# Shaping a nanobody against a STAS/SEC14 domain protein

The target was a STAS/SEC14 domain-containing protein from the PVC group.

Target sequence: MPFNIEYDTDEDIIVSTFIGEITMTVVKEYLAALLPVLEETRCRKLLSDSRNGELKLSSIDILNFPKIAKASPLTENLKRAVLTKPGMSGYELYESISMTHGQNVKLFKTRAEAIAWLQADH

Starting nanobody, numbered sequentially along the chain: QVQLQESGGGLVQPGGSLRLSCAASGRIPRFNDKSWFRQAPGKEREFVATANSDGSIKFYADSVQGRFTVSRDNAKNTVYLQMNSLKPEDTAVYYCAIIEFNRSLRVEYYWGQGTQVTVSS

This is the structural model for those sequences.
Amino acid sequence: MPFNIEYDTDEDIIVSTFIGEITMTVVKEYLAALLPVLEETRCRKLLSDSRNGELKLSSIDILNFPKIAKASPLTENLKRAVLTKPGMSGYELYESISMTHGQNVKLFKTRAEAIAWLQADH
Amino acid sequence: QVQLQESGGGLVQPGGSLRLSCAASGRIPRFNDKSWFRQAPGKEREFVATANSDGSIKFYADSVQGRFTVSRDNAKNTVYLQMNSLKPEDTAVYYCAIIEFNRSLRVEYYWGQGTQVTVSS
């Protein structure tokens, strides 16, 4: 599996770790695996660690992502922090398009900043 | 503990249709996805379709969007895959899966044994 999903009960966050190529097929597999975690935990704070992932989505894929997200567990009430490597331009487009469509997504370079943001009231 | 049995595979001409069924028995998780995956010879298993616990959320791989429909009958613990407009590229062993978040706080997959779908002219 190019990803792993765990629930951190102490922080009350879902932690997803991606390793390797992140294609649209991988994204859809991930969303399928995320569904039961959201249903069982009722957690709405998600940390996606993509620092060892390589985004293999075209600009067209990224522009179409909001439609897929609305048909999936990535709802408007899910707060999502994404950990990326420095200089990864594909993630900045993803963040911008997602925010334009009302999704609560923000990029971070450190785990500590991501967790602090997820735990904030806003 | 959960057991999954697929049925409905077979040989079909391009453009044809098949309906796969997957019956679940044994210890079925309270919250689960029922999903379809497929594996063609020499390729890695790939996602096809999923339906969440109550069937309110369904989504599909791009390669099958608009041609395949997933549905579930929770009273019978069964998930279906209606496959229309079949192409030779759809030839694969199709696996049913239950995706569960278990008590070890990890996602686990429970797999059926697979059913062969062959699309050839």

Every structure and every effect on binding described here came from computation, not from experiment.

## The CDR3 and CDR2 loops

The first variant carried F101N/Y109Q, and its predicted affinity fell far below that of the starting design. In CDR3, Phe101 had rested against target Tyr7, Pro36, Val37, Glu40 and Thr41, and Tyr109 against target Met1. With small polar amides replacing both rings, the nanobody could not be placed reliably. Lost nonpolar surface was a plausible cause. The starting design remained the parent, the best design so far on which each variant was built.

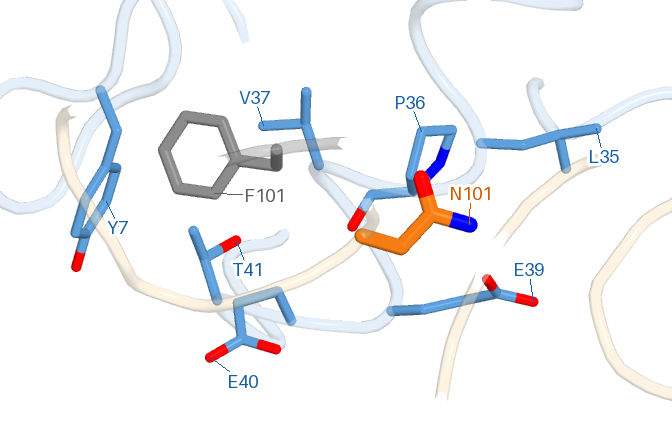
F101N overlaid on the parent's pose near target Tyr7, Pro36, Val37 and Glu40, with the old side chain gray, the new one orange and target residues blue. Here and below, any dashes link polar atoms that lie close in one sampled model; the text counts only contacts that most of the models share.

Against the parent, I57S/F59D lost heavily on predicted binding. In CDR2, Ile57 had touched target Leu35, while Phe59 had covered target Leu31, Ala32 and Leu35. The variant gave no dependable binding geometry. A hydroxyl and a carboxylate were probably poor partners for this nonpolar helix face, since burying polar groups without hydrogen-bond partners costs energy.

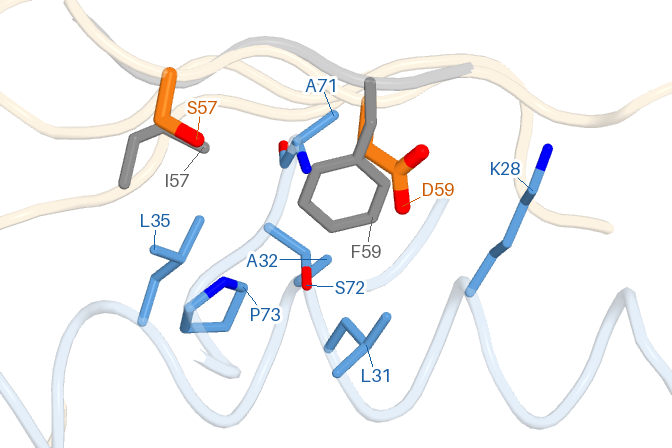
I57S/F59D superimposed on the parent's pose beside target Leu31, Ala32 and Leu35.

With F101L/L105G, computed affinity improved greatly over the parent. Binder Leu101 kept only target Tyr7 and Val37 from the ring's former contacts. Binder Leu105 had merely grazed the target around Ile5 to Thr9, whereas Gly105 made a main-chain hydrogen bond with the backbone of target Tyr7. The smaller residues may have let CDR3 settle along the target's strand, outweighing the loss of hydrogen bonds from binder Asn52 and Ser53 to target Glu39. Neither mutation could be credited alone, and both were carried forward.

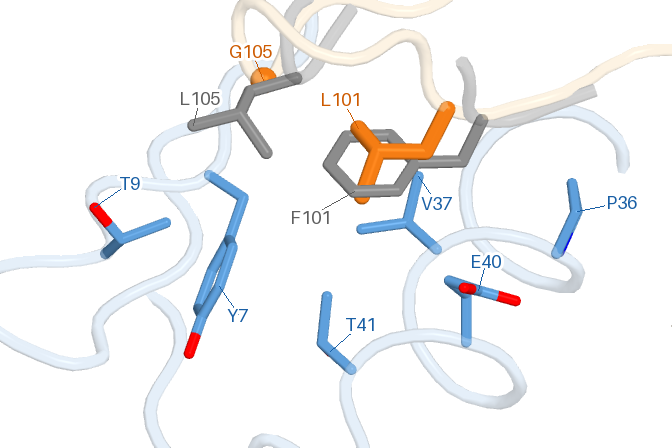
F101L/L105G with target Tyr7, Thr9, Val37 and Glu40.

Modelled binding deteriorated after Y109F. In this parent, Tyr109 only brushed target Phe3, Glu29 and Ala33. Without its hydroxyl, the ring lay against target Met1 and Ala33, and binder Ile99 gained contact with target Ala32. These seemingly favorable contacts did not explain the decline, and the parent was retained.

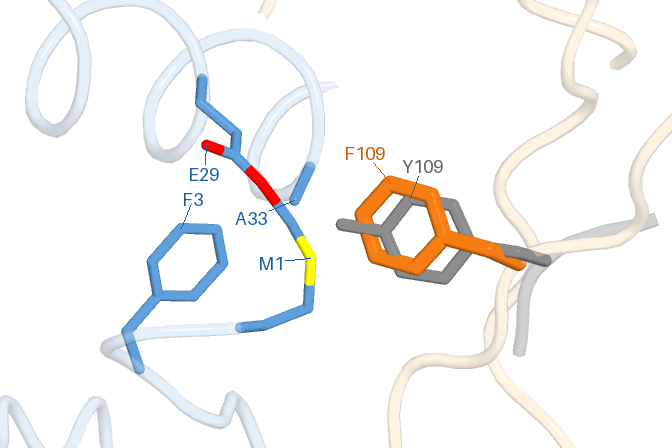
Y109F among target Met1, Phe3, Glu29 and Ala33.

## Along the target helix from Lys28 to Glu40

Swapping in F31R/D33W was predicted to leave the nanobody about as good a binder as its parent. In CDR1, Phe31 had leaned on target Glu39 and Glu40, but Arg31 scarcely reached the latter. Binder Asp33 had touched target Leu35 and sat near the like charge of Glu39. Tryptophan removed that charge, spread over target Leu35, Pro36, Glu39 and Leu74, and hydrogen-bonded to Glu39. Elsewhere, binder Tyr60 lost its backbone hydrogen bond to target Lys28. Gains and losses may have cancelled, and neither mutation was kept.

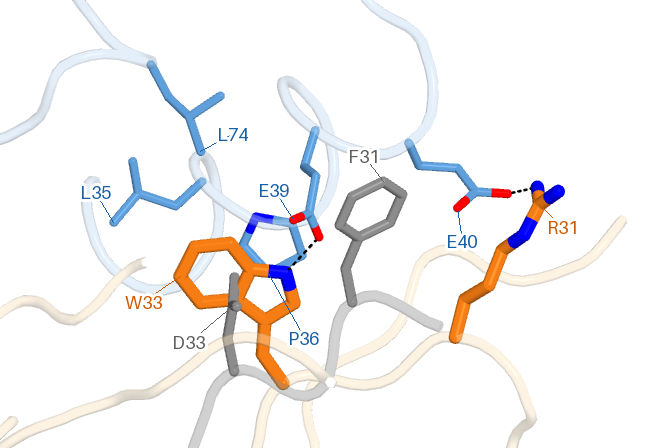
F31R/D33W facing target Leu35, Pro36, Glu39, Glu40 and Leu74.

The F59W/L101I change seemed to hurt predicted binding badly. Binder Trp59 preserved the phenylalanine's contacts with target Lys28, Leu31 and Ala32, adding Leu35 and a hydrogen bond to the Lys28 backbone. Binder Ile101 held target Val37 but traded Tyr7 for Glu40. The larger ring may have fitted awkwardly, or losing target Tyr7 may have mattered; the pair could not separate these possibilities.

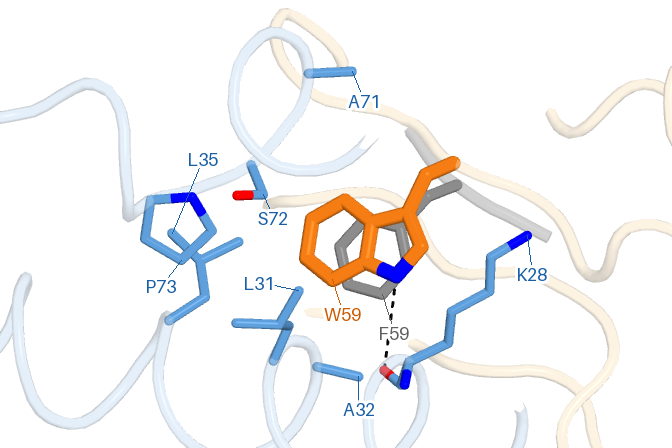
F59W beside target Lys28, Leu31, Ala32 and Leu35.

Next came I57Q/R106K, and predicted affinity worsened. Binder Ile57 had contacted target Leu35 and Ser72, while glutamine kept only Leu35. At binder position 106, lysine preserved both the packing and the salt bridge that arginine had made with target Glu6. The contacts thus hinted at the more polar residue 57, although lysine also offers fewer hydrogen-bonding options than arginine.

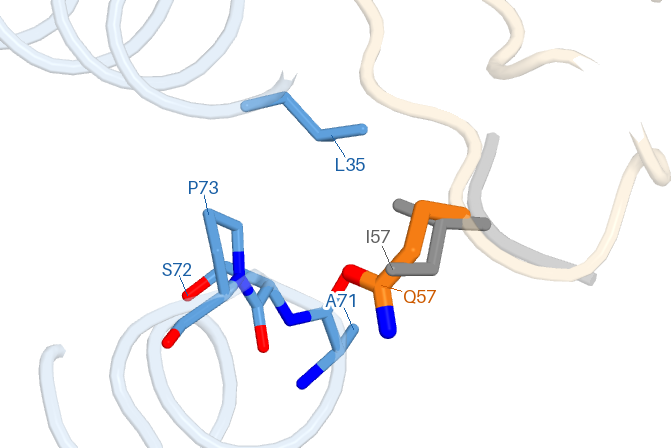
I57Q near target Leu35, Ala71, Ser72 and Pro73.

Compared with the parent, F59H lost by a wide margin on computed binding. Binder Phe59 had lain across target Lys28, Leu31 and Ala32, and with histidine no trustworthy pose emerged. This single mutation showed that an aromatic ring as such was insufficient. The smaller, more polar imidazole presumably matched the patch less well.

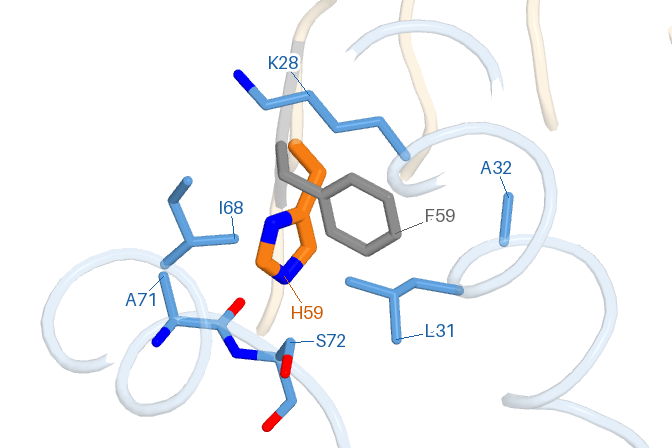
F59H placed on the parent's pose near target Lys28, Leu31, Ala32 and Ile68.

For D33S, predicted affinity rose above the parent's. Binder Asp33 had touched target Leu35 while holding a negative charge near target Glu39. The neutral serine instead hydrogen-bonded to the backbone of target Ala32, and binder Asn52 and Ser53 regained their hydrogen bonds to target Glu39. Relief of repulsion, combined with a small side chain able to reach the helix backbone, was a likely explanation. This variant became the parent.

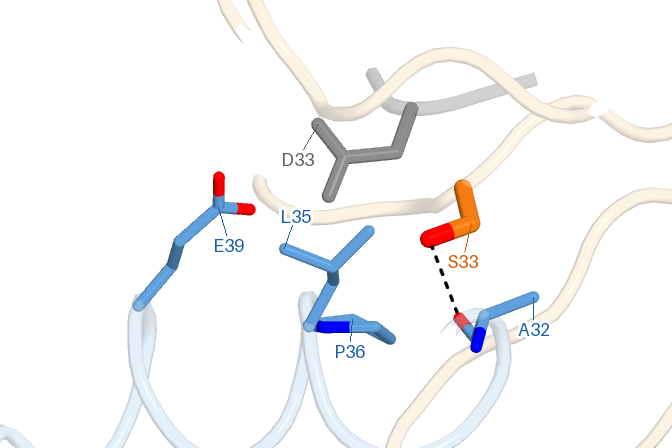
D33S with target Ala32, Leu35, Pro36 and Glu39.

## The target's N-terminal strand and the neighboring helices

Modelled binding of the target improved after G105K/Y109F. Binder Lys105 retained the glycine's backbone hydrogen bond with target Tyr7 and laid its long side chain against Tyr7 and Thr9. Binder Phe109 reached target Met1, Phe3 and Ala33, where the tyrosine had touched only Met1. Binder Ile57 also gained target Ala69, Ser72 and Leu74. Since Y109F alone had been unfavorable, lysine was the likelier contributor, but that test had used an earlier parent. Both mutations were carried forward.

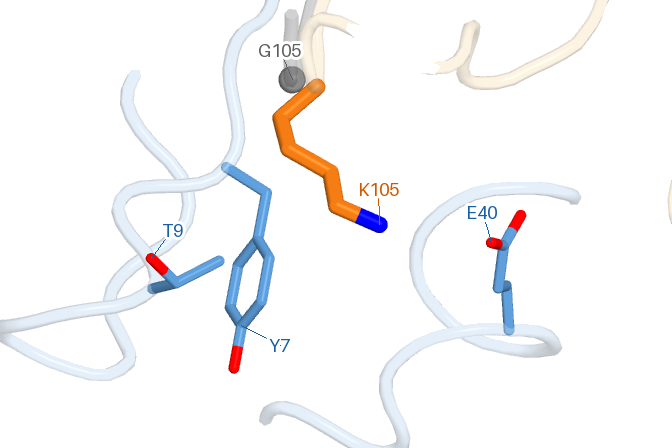
G105K beside target Tyr7, Thr9 and Glu40.

Introducing S53I/K58R was expected to leave binding strength about equal to the parent's. Binder Ile53 replaced the serine's hydrogen bond to target Glu39 with a packing contact, perhaps an even exchange. Binder Lys58 had only skimmed target Ile68, and arginine found no lasting partner, so little seemed at stake there. The parent stayed unchanged.

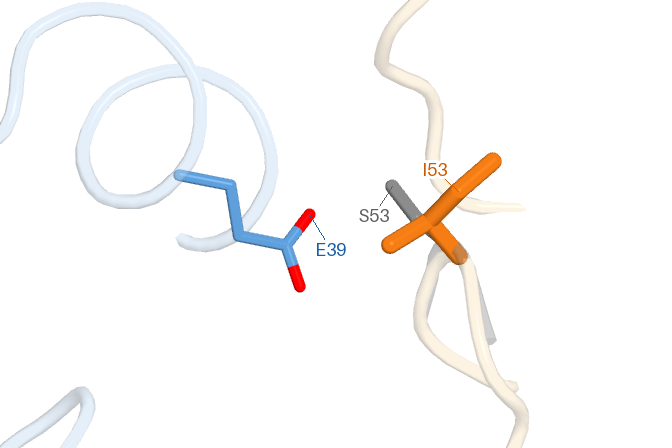
S53I next to target Glu39.

The I57R/V107W pair appeared to damage predicted binding severely. Binder Ile57 had nestled among target Leu35, Ala69, Ser72 and Leu74, while binder Val107 had both touched target Ile5 and paired with its backbone. No convincing complex was obtained for the variant. Either a charge in a mostly nonpolar site or a bulky ring at the strand pairing could have disrupted the fit.

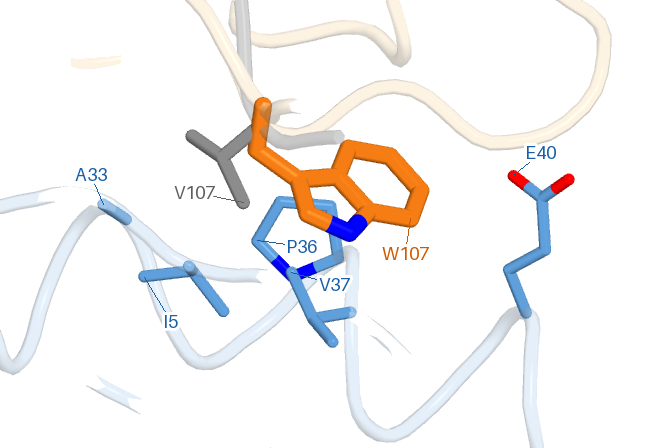
V107W with target Ile5, Ala33, Pro36 and Val37.

Another variant carried F59E/L101V, and its computed affinity declined. Of the phenylalanine's contacts with target Lys28, Leu31, Ala32 and Ile68, binder Glu59 kept only Leu31. The shorter binder Val101 held target Val37 and Glu40 but lost Tyr7. Reduced nonpolar coverage probably accounted for the loss, though the contacts did not explain why it was milder than with F59H in an earlier parent.

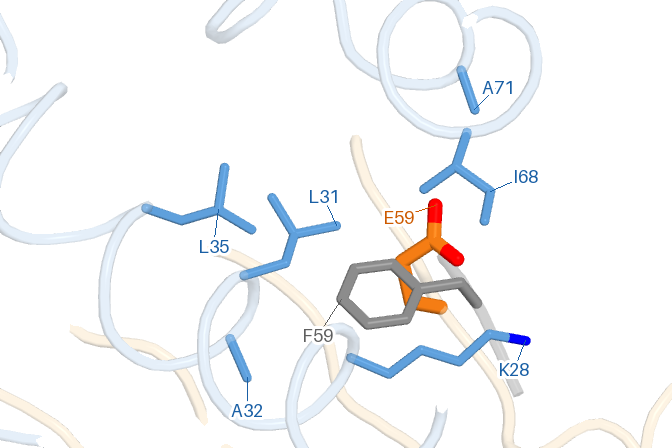
F59E facing target Lys28, Leu31, Ala32 and Ile68.

Against the parent, I99V/K105I fell far behind in predicted binding. Shortening binder Ile99 to valine kept target Ala33 but gave up Ala32. Binder Ile105 preserved the backbone hydrogen bond with target Tyr7, yet lost the lysine's side-chain contacts with Tyr7 and Thr9. Binder Ile57 also lost target Ala69, Ser72 and Leu74, suggesting that the CDR3 changes had shifted the nanobody's overall seating.

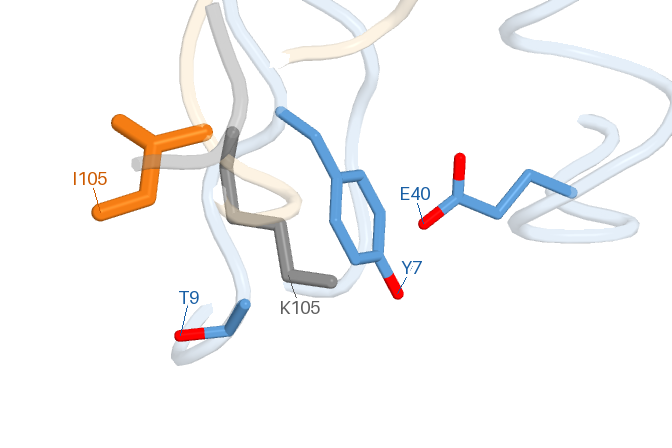
K105I near target Tyr7, Thr9 and Glu40.

## Around target Val37 and Glu40

With F31H/L101Y, modelled affinity diminished sharply. Binder His31 kept the phenylalanine's contacts with target Glu39 and Glu40 and hydrogen-bonded to Glu40, but lost Pro36. Binder Tyr101 kept target Val37 and Glu40 and added Pro36 and Thr41, while giving up Tyr7. Binder Ile57 again lost target Ala69 and Leu74. This variant by itself could not assign the damage to either mutation.

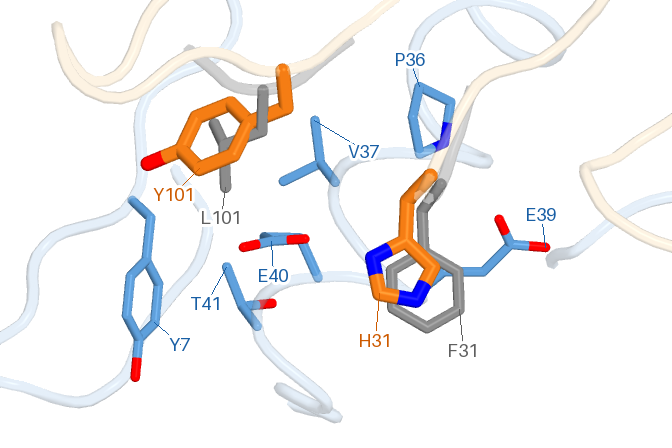
F31H/L101Y among target Tyr7, Pro36, Val37, Glu40 and Thr41.

After F31H alone, predicted binding remained comparable to the parent's. Histidine again exchanged contact with target Pro36 for a hydrogen bond to target Glu40, apparently at little net cost, and it was not adopted. This result implicated L101Y in the preceding loss, perhaps because tyrosine was too bulky to sit where leucine had.

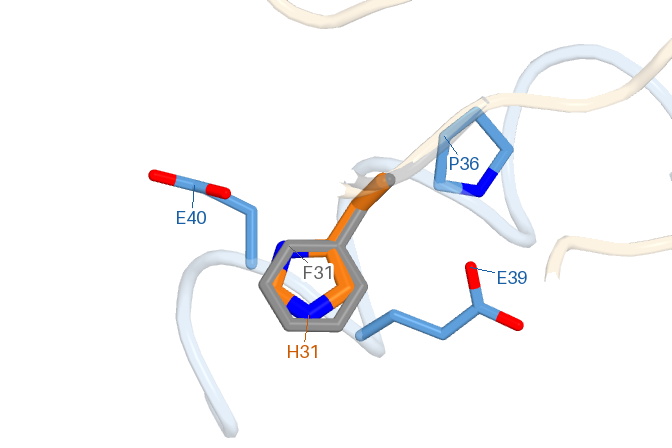
F31H beside target Pro36, Glu39 and Glu40.

Swapping in L101F/R106E was predicted to make the nanobody a much weaker binder. Binder Phe101 kept the leucine's contacts with target Tyr7, Val37 and Glu40 and added Thr41. Binder Glu106 replaced the arginine's salt bridge to target Glu6 with a close pair of negative charges. Repulsion was a natural explanation, but the larger ring may have contributed, and CDR2 also lost contact with target Ile68, Ala69 and Leu74.

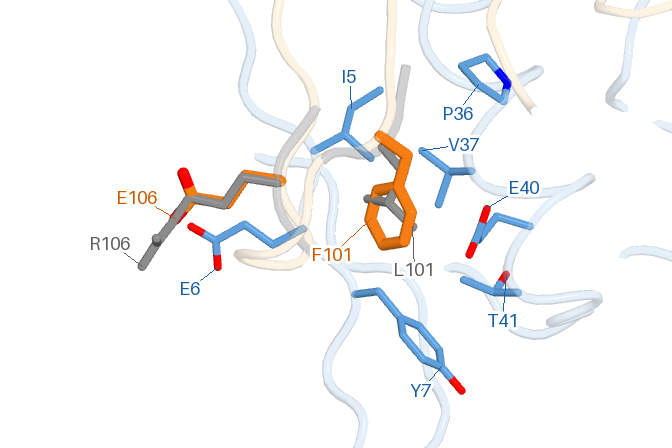
L101F/R106E with target Glu6, Tyr7, Val37 and Glu40.

## The interface as a whole

The best design overall carried D33S/F101L/L105K/Y109F, with position 105 having passed through glycine. It was predicted to bind far better than the starting nanobody, and its interface was modelled with confidence.

Final sequence: QVQLQESGGGLVQPGGSLRLSCAASGRIPRFNSKSWFRQAPGKEREFVATANSDGSIKFYADSVQGRFTVSRDNAKNTVYLQMNSLKPEDTAVYYCAIIELNRSKRVEFYWGQGTQVTVSS

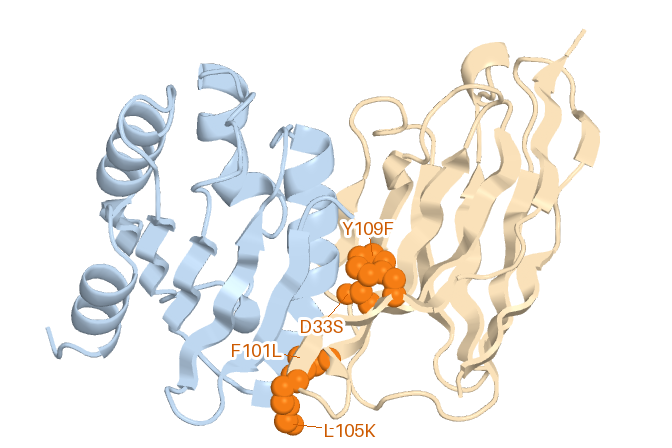
The final complex, with the target pale blue, the binder pale orange and side chains that differ from the start shown as orange spheres.

The predictions favored nonpolar coverage of the target helix around Leu31, Ala32, Ala33 and Leu35, supplied by binder Ile57, Phe59 and Ile99. Beside it, they favored a small neutral serine at binder position 33. Hydrogen bonds from binder Asn52 and Ser53 to target Glu39, and a salt bridge from framework Asp62 to target Lys28, bordered this patch. Binder position 31 accepted phenylalanine or histidine, and positions 53 and 58 tolerated the one pair tried.

Along the target's strand, the preferred CDR3 paired its backbone with target Ile5 and Tyr7 through Val107 and Lys105, and offered the positive Arg106 to target Glu6. Binder Leu101 bridged target Tyr7 and Val37; every variant that replaced it fared worse, though always alongside a second mutation. Binder Phe109 covered the target's N-terminus without any demonstrated benefit of its own.

The predictions argued against polar or charged residues at binder positions 57 and 59, and against acidic side chains near target Glu6 or Glu39. More tentatively, because the evidence came from paired mutations, they also disfavored large rings at binder positions 101 and 107.